Fitting a helical minibinder to a restriction endonuclease

A leucine lies exposed on a helix of the target, a restriction endonuclease from Pseudomonadota, with hydrophobic neighbors running off to either side and two arginines at its edge. Both helices of a 77-residue minibinder meet over this leucine. Every structure and binding outcome described here is computed rather than measured.

Target sequence: KKYLDVCEHIYFDILVDRLATRLEHFNPNKFVTMYLVDAMDGFQFEDFLVEVFQTMGYDVKETKRTQDQGADLFVTRFGKDMVIQAKNYSGSVGNSAVQQVISAKTFYGCDEAMVVTNSYFTRSAKELAESALVRLIDRDELQKYLDDYNQKIIEDFQSNS

Starting binder: DPQLETAFAKFMRYMGLVSDILEDLVEELVEEYRPSNDPSEEEIKEFVEMLRRLKKRLLRIIARSMVAEVIEEFSDQ

In silico complex, binder last:
Amino acid sequence: KKYLDVCEHIYFDILVDRLATRLEHFNPNKFVTMYLVDAMDGFQFEDFLVEVFQTMGYDVKETKRTQDQGADLFVTRFGKDMVIQAKNYSGSVGNSAVQQVISAKTFYGCDEAMVVTNSYFTRSAKELAESALVRLIDRDELQKYLDDYNQKIIEDFQSNS
Amino acid sequence: DPQLETAFAKFMRYMGLVSDILEDLVEELVEEYRPSNDPSEEEIKEFVEMLRRLKKRLLRIIARSMVAEVIEEFSDQ
Repeated sequence: KKYLDVCEHIYFDILVDRLATRLEHFNPNKFVTMYLVDAMDGFQFEDFLVEVFQTMGYDVKETKRTQDQGADLFVTRFGKDMVIQAKNYSGSVGNSAVQQVISAKTFYGCDEAMVVTNSYFTRSAKELAESALVRLIDRDELQKYLDDYNQKIIEDFQSNS
Repeated sequence: DPQLETAFAKFMRYMGLVSDILEDLVEELVEEYRPSNDPSEEEIKEFVEMLRRLKKRLLRIIARSMVAEVIEEFSDQ
């Protein structure tokens, strides 16, 4: 007991030194919150989603600004192509976003279609998406994507340290 | 205040990272601990308890330091 009490200072110093070494060069400003997403404009949101889908293991291609035919991103994984429409809104996302991505899926010949928003979908948008097999990622599901993204930042830091 | 909320969210994630690293370090130190050639379960248990107290103390120190920085940053308003 008394021997261990004397050793506490030594082990505290060891923990401090090893922790400082492990945390060297970590930048907590790399973390992204939903509030930061809410402050993005549409182009910033699209660029951020490129990063999110890349961290999830997708090959990602962003559309050209001048010719998008209702598509913002294309992602590929396991040999399947998916077209994505991104909506950074303060209000609800309606049928038009779902209709746009259905049209884009047909035009580009993709296997799947998705709409992603920092907000919520209307009931009619959900009904259309269900019948058309369009995946919907609302604010709650996007938060899960952000949690995974931020965890990947941590994992990459720890594996490279 | 959205800027304060962002700072707090980043703080919480960073503290989570620090806690995870400290837990890994505790596990490493327990694996390295050889007070004798054949340490008893009680010797190991006492060591683990000591390291857990040290981890908790260090987390508290770091958290207080970071909260103080956030408060100072926003107190000029």

The leucine is target L19. The binder's first helix runs past it, from target Y35 at one end of the site to I14 near the other, while its second helix covers target Y11, F12 and V16. Each trial alters the baseline, the best design so far, and substitutions always refer to the binder.

Trial 1 is K10->Q + I21->L + I44->T + E46->A. Taken together, these appear binding-neutral in the prediction. Binder Q10 only grazes target F31, where lysine rested, and L21 keeps target L19 and L23 but lets go of R22. Binder positions 44 and 46 make no lasting contact before or after. The starting design remains the baseline.

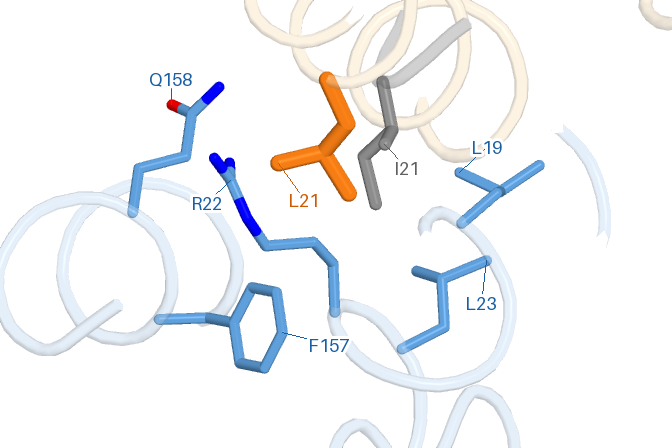
I21->L beside target L19, R22 and L23, with the old side chain gray, the new one orange and target residues blue. In every panel, a dashed line is a polar contact in that particular model; only those that persist from model to model count as bonds in the text.

In trial 2, variant T6->A + V18->A + L25->D + E32->R behaves as a severely compromised binder in the model. No reliable pose emerges, so only the old contacts offer clues. Binder L25 lay against target L15, R18 and L19, where aspartate would probably bury a charge among leucines. Arginine at binder position 32 would turn a salt bridge with target R18 into repulsion.

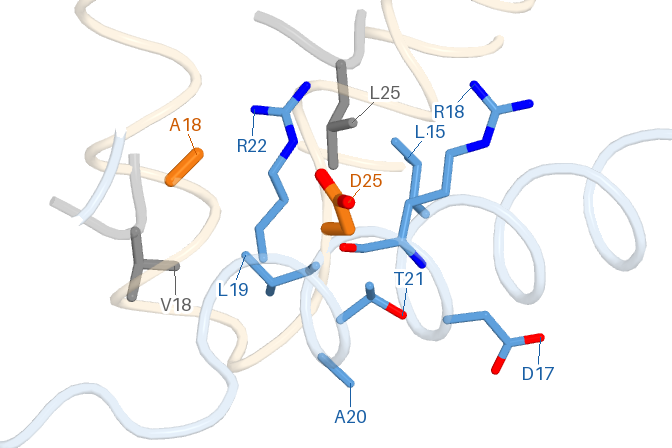
L25->D and V18->A, laid onto the earlier pose, near target L15, R18 and L19.

Trial 3 makes Y33->F + L58->G, which, per the model, probably does not alter affinity. Binder F33, in a loop, settles against target Y11, which the tyrosine only brushed. Glycine at 58 gives up the leucine's packing with target F12, L15, V16 and L19. The gain may offset the loss, or position 58 may matter less than its contacts suggest.

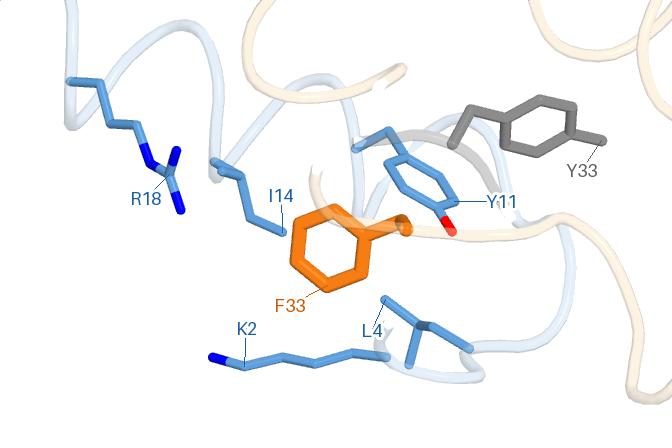
Y33->F near target L4, Y11 and I14.

In trial 4, L17->A + R57->Q is predicted to be strongly unfavorable for binding. The variant cannot be placed with confidence. Binder L17 filled the space among target L23, F26, I154 and Q158, and alanine is probably too short to do so. Binder R57 rested on target F12, however, so either substitution could contribute.

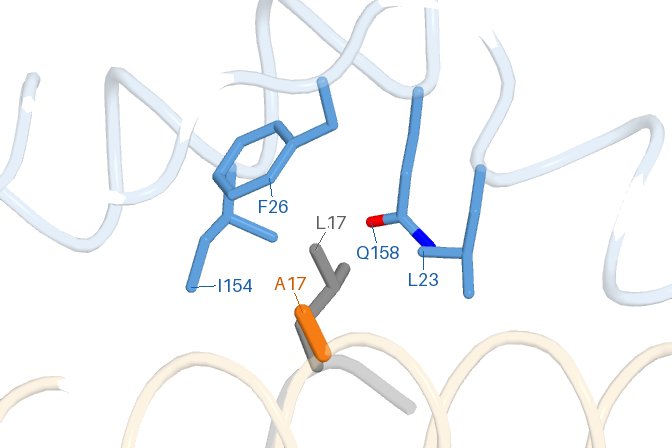
L17->A, laid onto the earlier pose, among target L23, F26, I154 and Q158.

In trial 5, the T6->H + A9->D variant shows better predicted binding. Where threonine met only target L36, binder H6 also lies against Y35 and T33 and forms a hydrogen bond to T33. Binder D9 makes firmer contact with that same threonine, while K10 leaves target F31. A ring that can both pack and hydrogen-bond seems suited to this partly polar edge, though the two substitutions are not tested apart. Both enter the baseline.

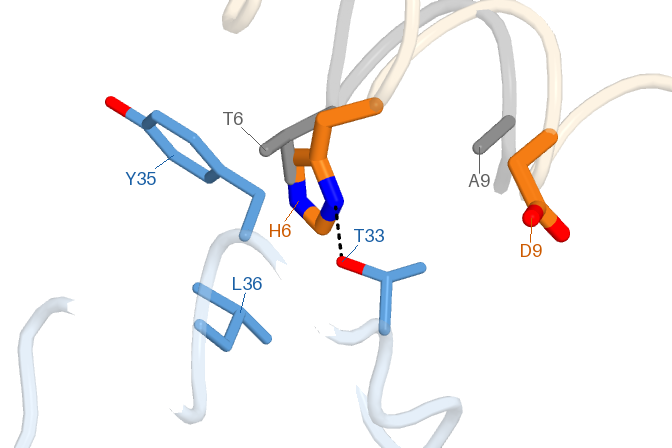
T6->H and A9->D beside target T33, Y35 and L36.

Given L25->W + L51->M in trial 6, the variant is expected to fall far short of the baseline in binding. Its position on the target is unresolved. Tryptophan may be too bulky for the leucine's place among target L15, R18 and L19, although the change at binder position 51, formerly against target Y11, cannot be excluded.

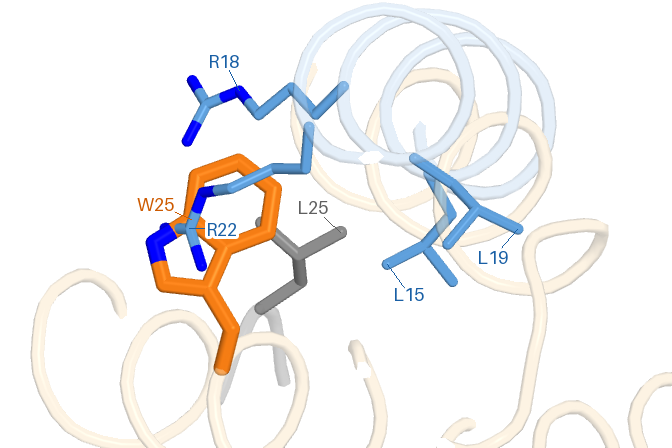
L25->W, laid onto the earlier pose, near target L15, R18, L19 and R22.

Trial 7 is K10->P + L22->M + E28->D + I62->L. As a group, these appear to disfavor binding in the model. Binder E28 formed salt bridges with target R18 and R22, whereas the shorter aspartate scarcely reaches R18. Binder P10 trades a hydrogen bond to target N29 for packing with F31 and N150, and binder H6 loses target T33, perhaps because proline disturbs the helix. Binder positions 22 and 62 meet target L19 much as before.

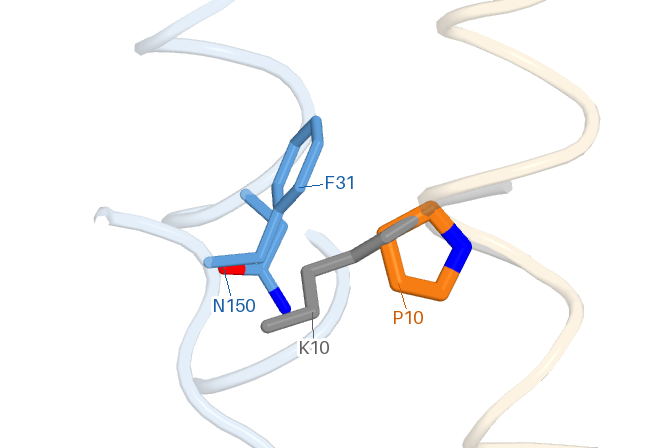
K10->P near target F31 and N150, with the old binder laid onto the new pose.

In trial 8, variant I21->M + L54->M behaves as the baseline's equal in computed binding. Binder M21 exchanges target L19 for F157 while keeping R22 and L23. Binder M54 loses target L15 but holds E8, Y11 and F12. Flexible, nonpolar methionine seems an adequate replacement, and the baseline stays as it is.

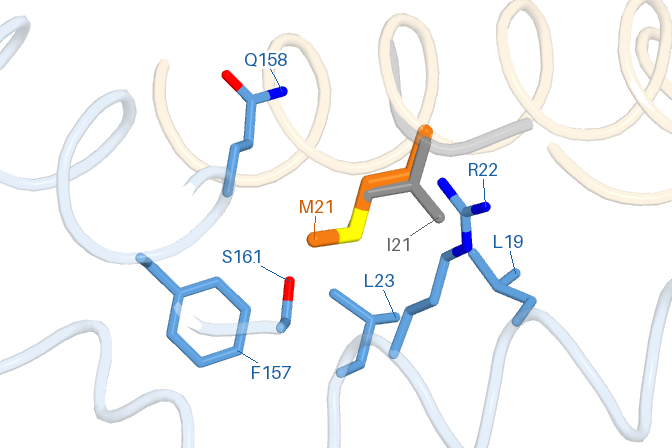
I21->M among target L19, R22, L23 and F157.

Trial 9 makes Q3->A + Y14->F + L25->I + L58->I, which, per the model, probably lowers affinity. Alanine removes the hydrogen bond and most of the packing between binder Q3 and target Y35. Binder F14 and I25 retain their predecessors' partners, and I58 loses only target L19. The loss at position 3 is thus a plausible cause, though it is not isolated.

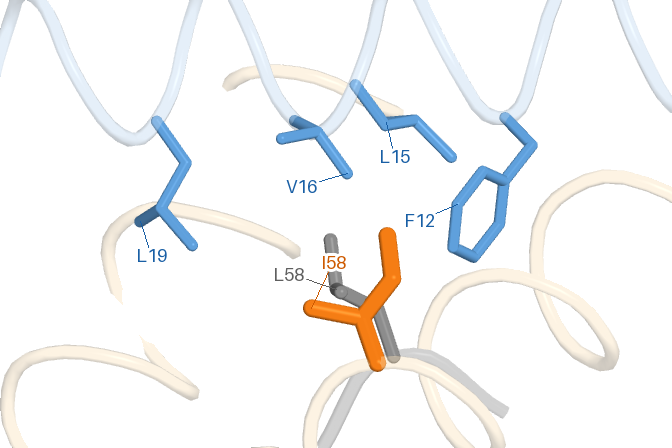
L58->I beside target F12, L15, V16 and L19.

In trial 10, Y14->K + L29->M is computed to be highly unfavorable for binding. The ring of binder Y14 lay on target L23 and F26, but lysine finds no stable partner, and nearby binder L17 loses target L23 and F157. Binder M29 keeps target I14 and L15 and adds Y11, so the missing ring is the likelier explanation.

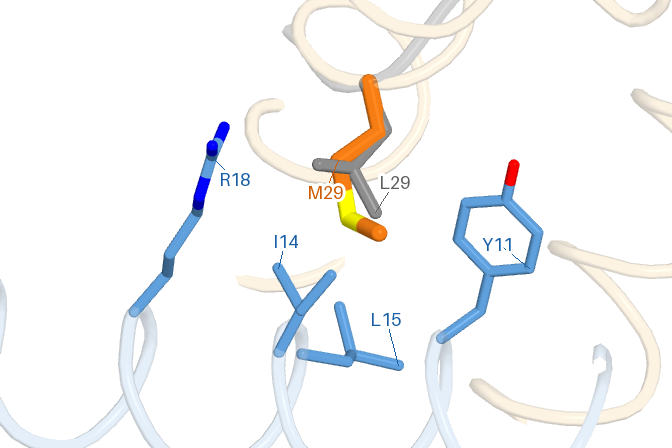
L29->M near target Y11, I14 and L15, with the old binder laid onto the new pose.

In trial 11, the E28->W + R57->Y variant shows much poorer predicted binding. There is no trustworthy complex to inspect. Tryptophan cannot replace the salt bridges from binder E28 to target R18 and R22, and tyrosine may fit target F12 less well than the pliable arginine did.

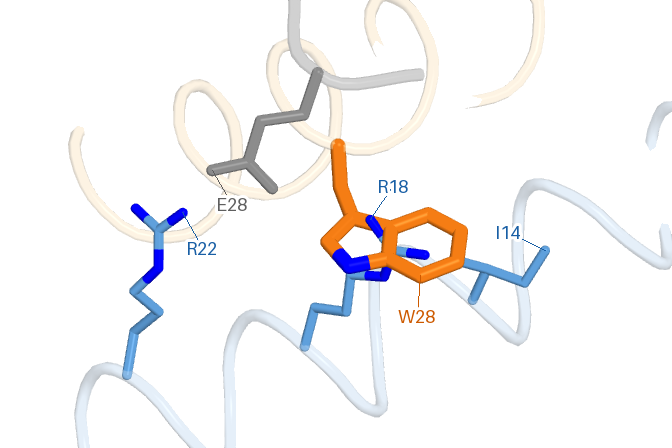
E28->W, laid onto the earlier pose, near target I14, R18 and R22.

Given D9->P + L25->Q + L51->A + L58->M in trial 12, the variant is expected to bind far less well than the baseline. Again the pose is uncertain. Proline may distort the first helix beside target T33, glutamine brings a polar group toward target L15 and L19, and alanine offers little to target Y11. Any effect of binder M58 is hidden among these.

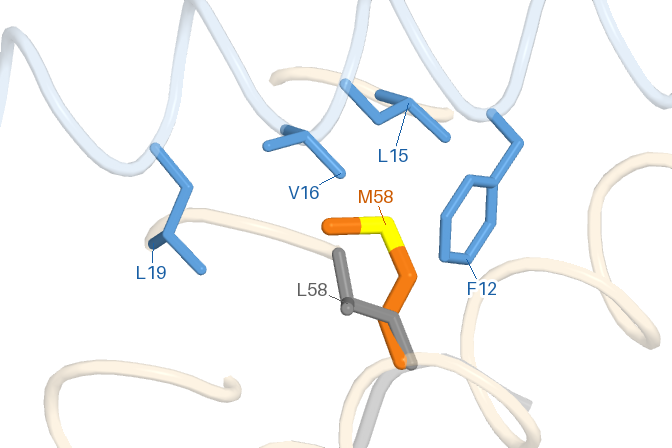
L58->M near target F12, L15, V16 and L19.

Trial 13 is E46->P + R53->N. Taken as a pair, these appear to favor binding in the prediction. Binder E46 only skimmed target L4, R53 formed a salt bridge with target E8, and neither replacement makes a steady contact. The contacts do not explain the gain. Both substitutions are carried forward.

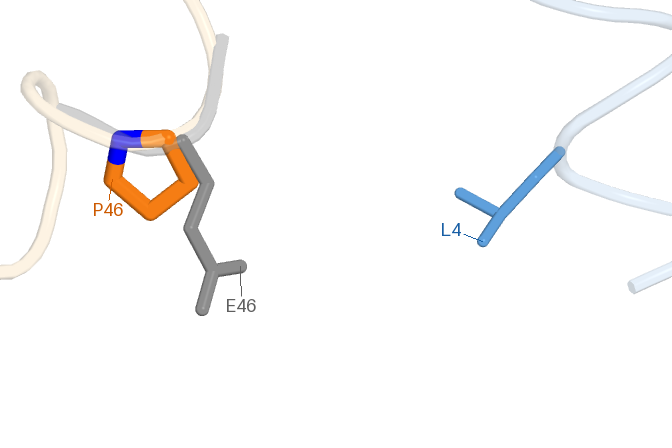
E46->P near target L4.

In trial 14, variant R13->L + G16->R + D20->A + L58->I behaves as an improved binder in the model. Binder L13 keeps target F31 and N150 but gives up the salt bridge to D147. Binder R16 gains a hydrogen bond to target Q151, while binder D24 and the backbone of A20 both bond to target Q158. Binder I58 leaves target L19, and I61 reaches target F12. The new bonds to the glutamines may outweigh the losses, but no single substitution can be credited. All four join the baseline.

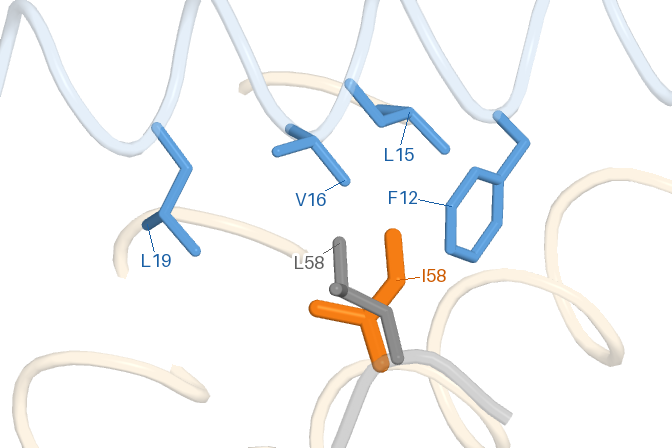
L58->I among target F12, L15, V16 and L19.

Trial 15 makes Y14->F + L25->I, which, per the model, probably leaves affinity unchanged. Binder F14 still rests on target F26, suggesting that the hydroxyl is dispensable, and I25 adds target L15 to R18 and L19. This fits the suspicion about position 3 in trial 9, although the background differs. Neither substitution is kept.

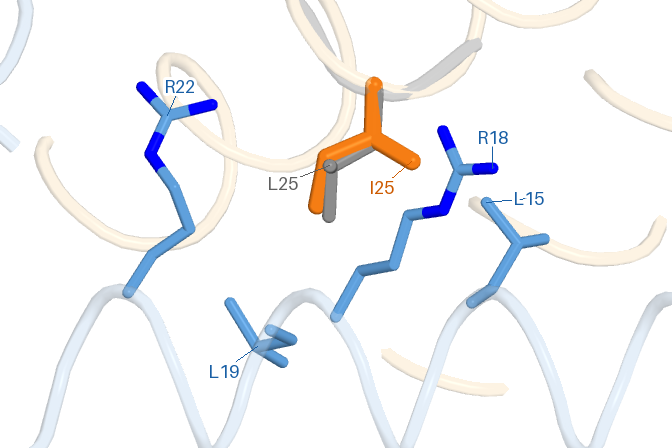
L25->I beside target L15, R18 and L19.

In trial 16, V18->A + L25->I is predicted to be neutral for binding. Binder A18 largely withdraws from target L19, while I25 touches target L15 and R22 as well as R18 and L19. A smaller residue at 18 seems tolerable here, which points to the other substitutions in trial 2. The baseline is retained.

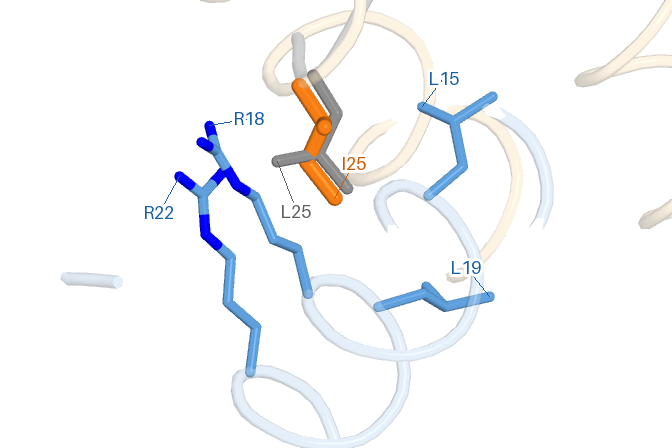
L25->I among target L15, R18, L19 and R22.

The best design is that of trial 14, with far better predicted binding than the start. It carries T6->H + A9->D + R13->L + G16->R + D20->A + E46->P + R53->N + L58->I.

Final binder: DPQLEHAFDKFMLYMRLVSAILEDLVEELVEEYRPSNDPSEEEIKPFVEMLRNLKKRILRIIARSMVAEVIEEFSDQ

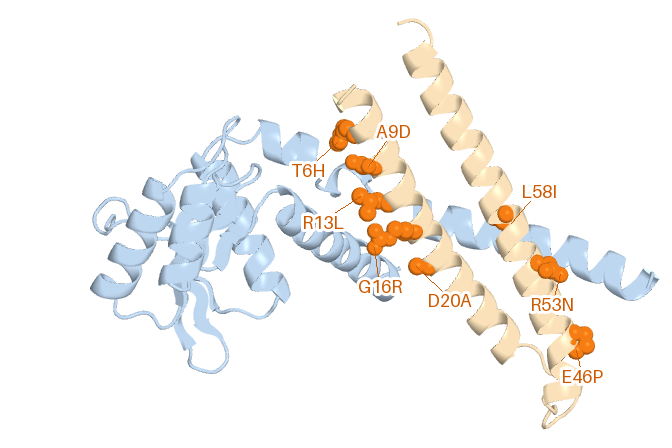
The final complex, with the target pale blue, the binder pale orange and side chains that differ from the start as orange spheres.

For this target, the predictions favor a hydrophobic stripe along the binder's first helix: an aromatic ring at 14 against target F26, leucine at 17 between target L23 and I154, a medium nonpolar residue at 21, and leucine or isoleucine at 25 over target L19. The second helix covers target Y11 and F12, largely with nonpolar side chains, and appears forgiving at binder position 58.

Around that stripe they favor polar partners: glutamates at binder 28 and 32 for target R22 and R18, glutamine at 3 and histidine at 6 for target Y35 and T33, and hydrogen bonds to target Q151 and Q158. The salt bridges to target E8 and D147 seem expendable. The predictions disfavor variants with a charged, polar or very bulky residue at binder 25, lysine at 14, alanine at 17, loss of glutamate at 28, or proline within the first helix. Each of these preferences is inferred from substitutions made in combination.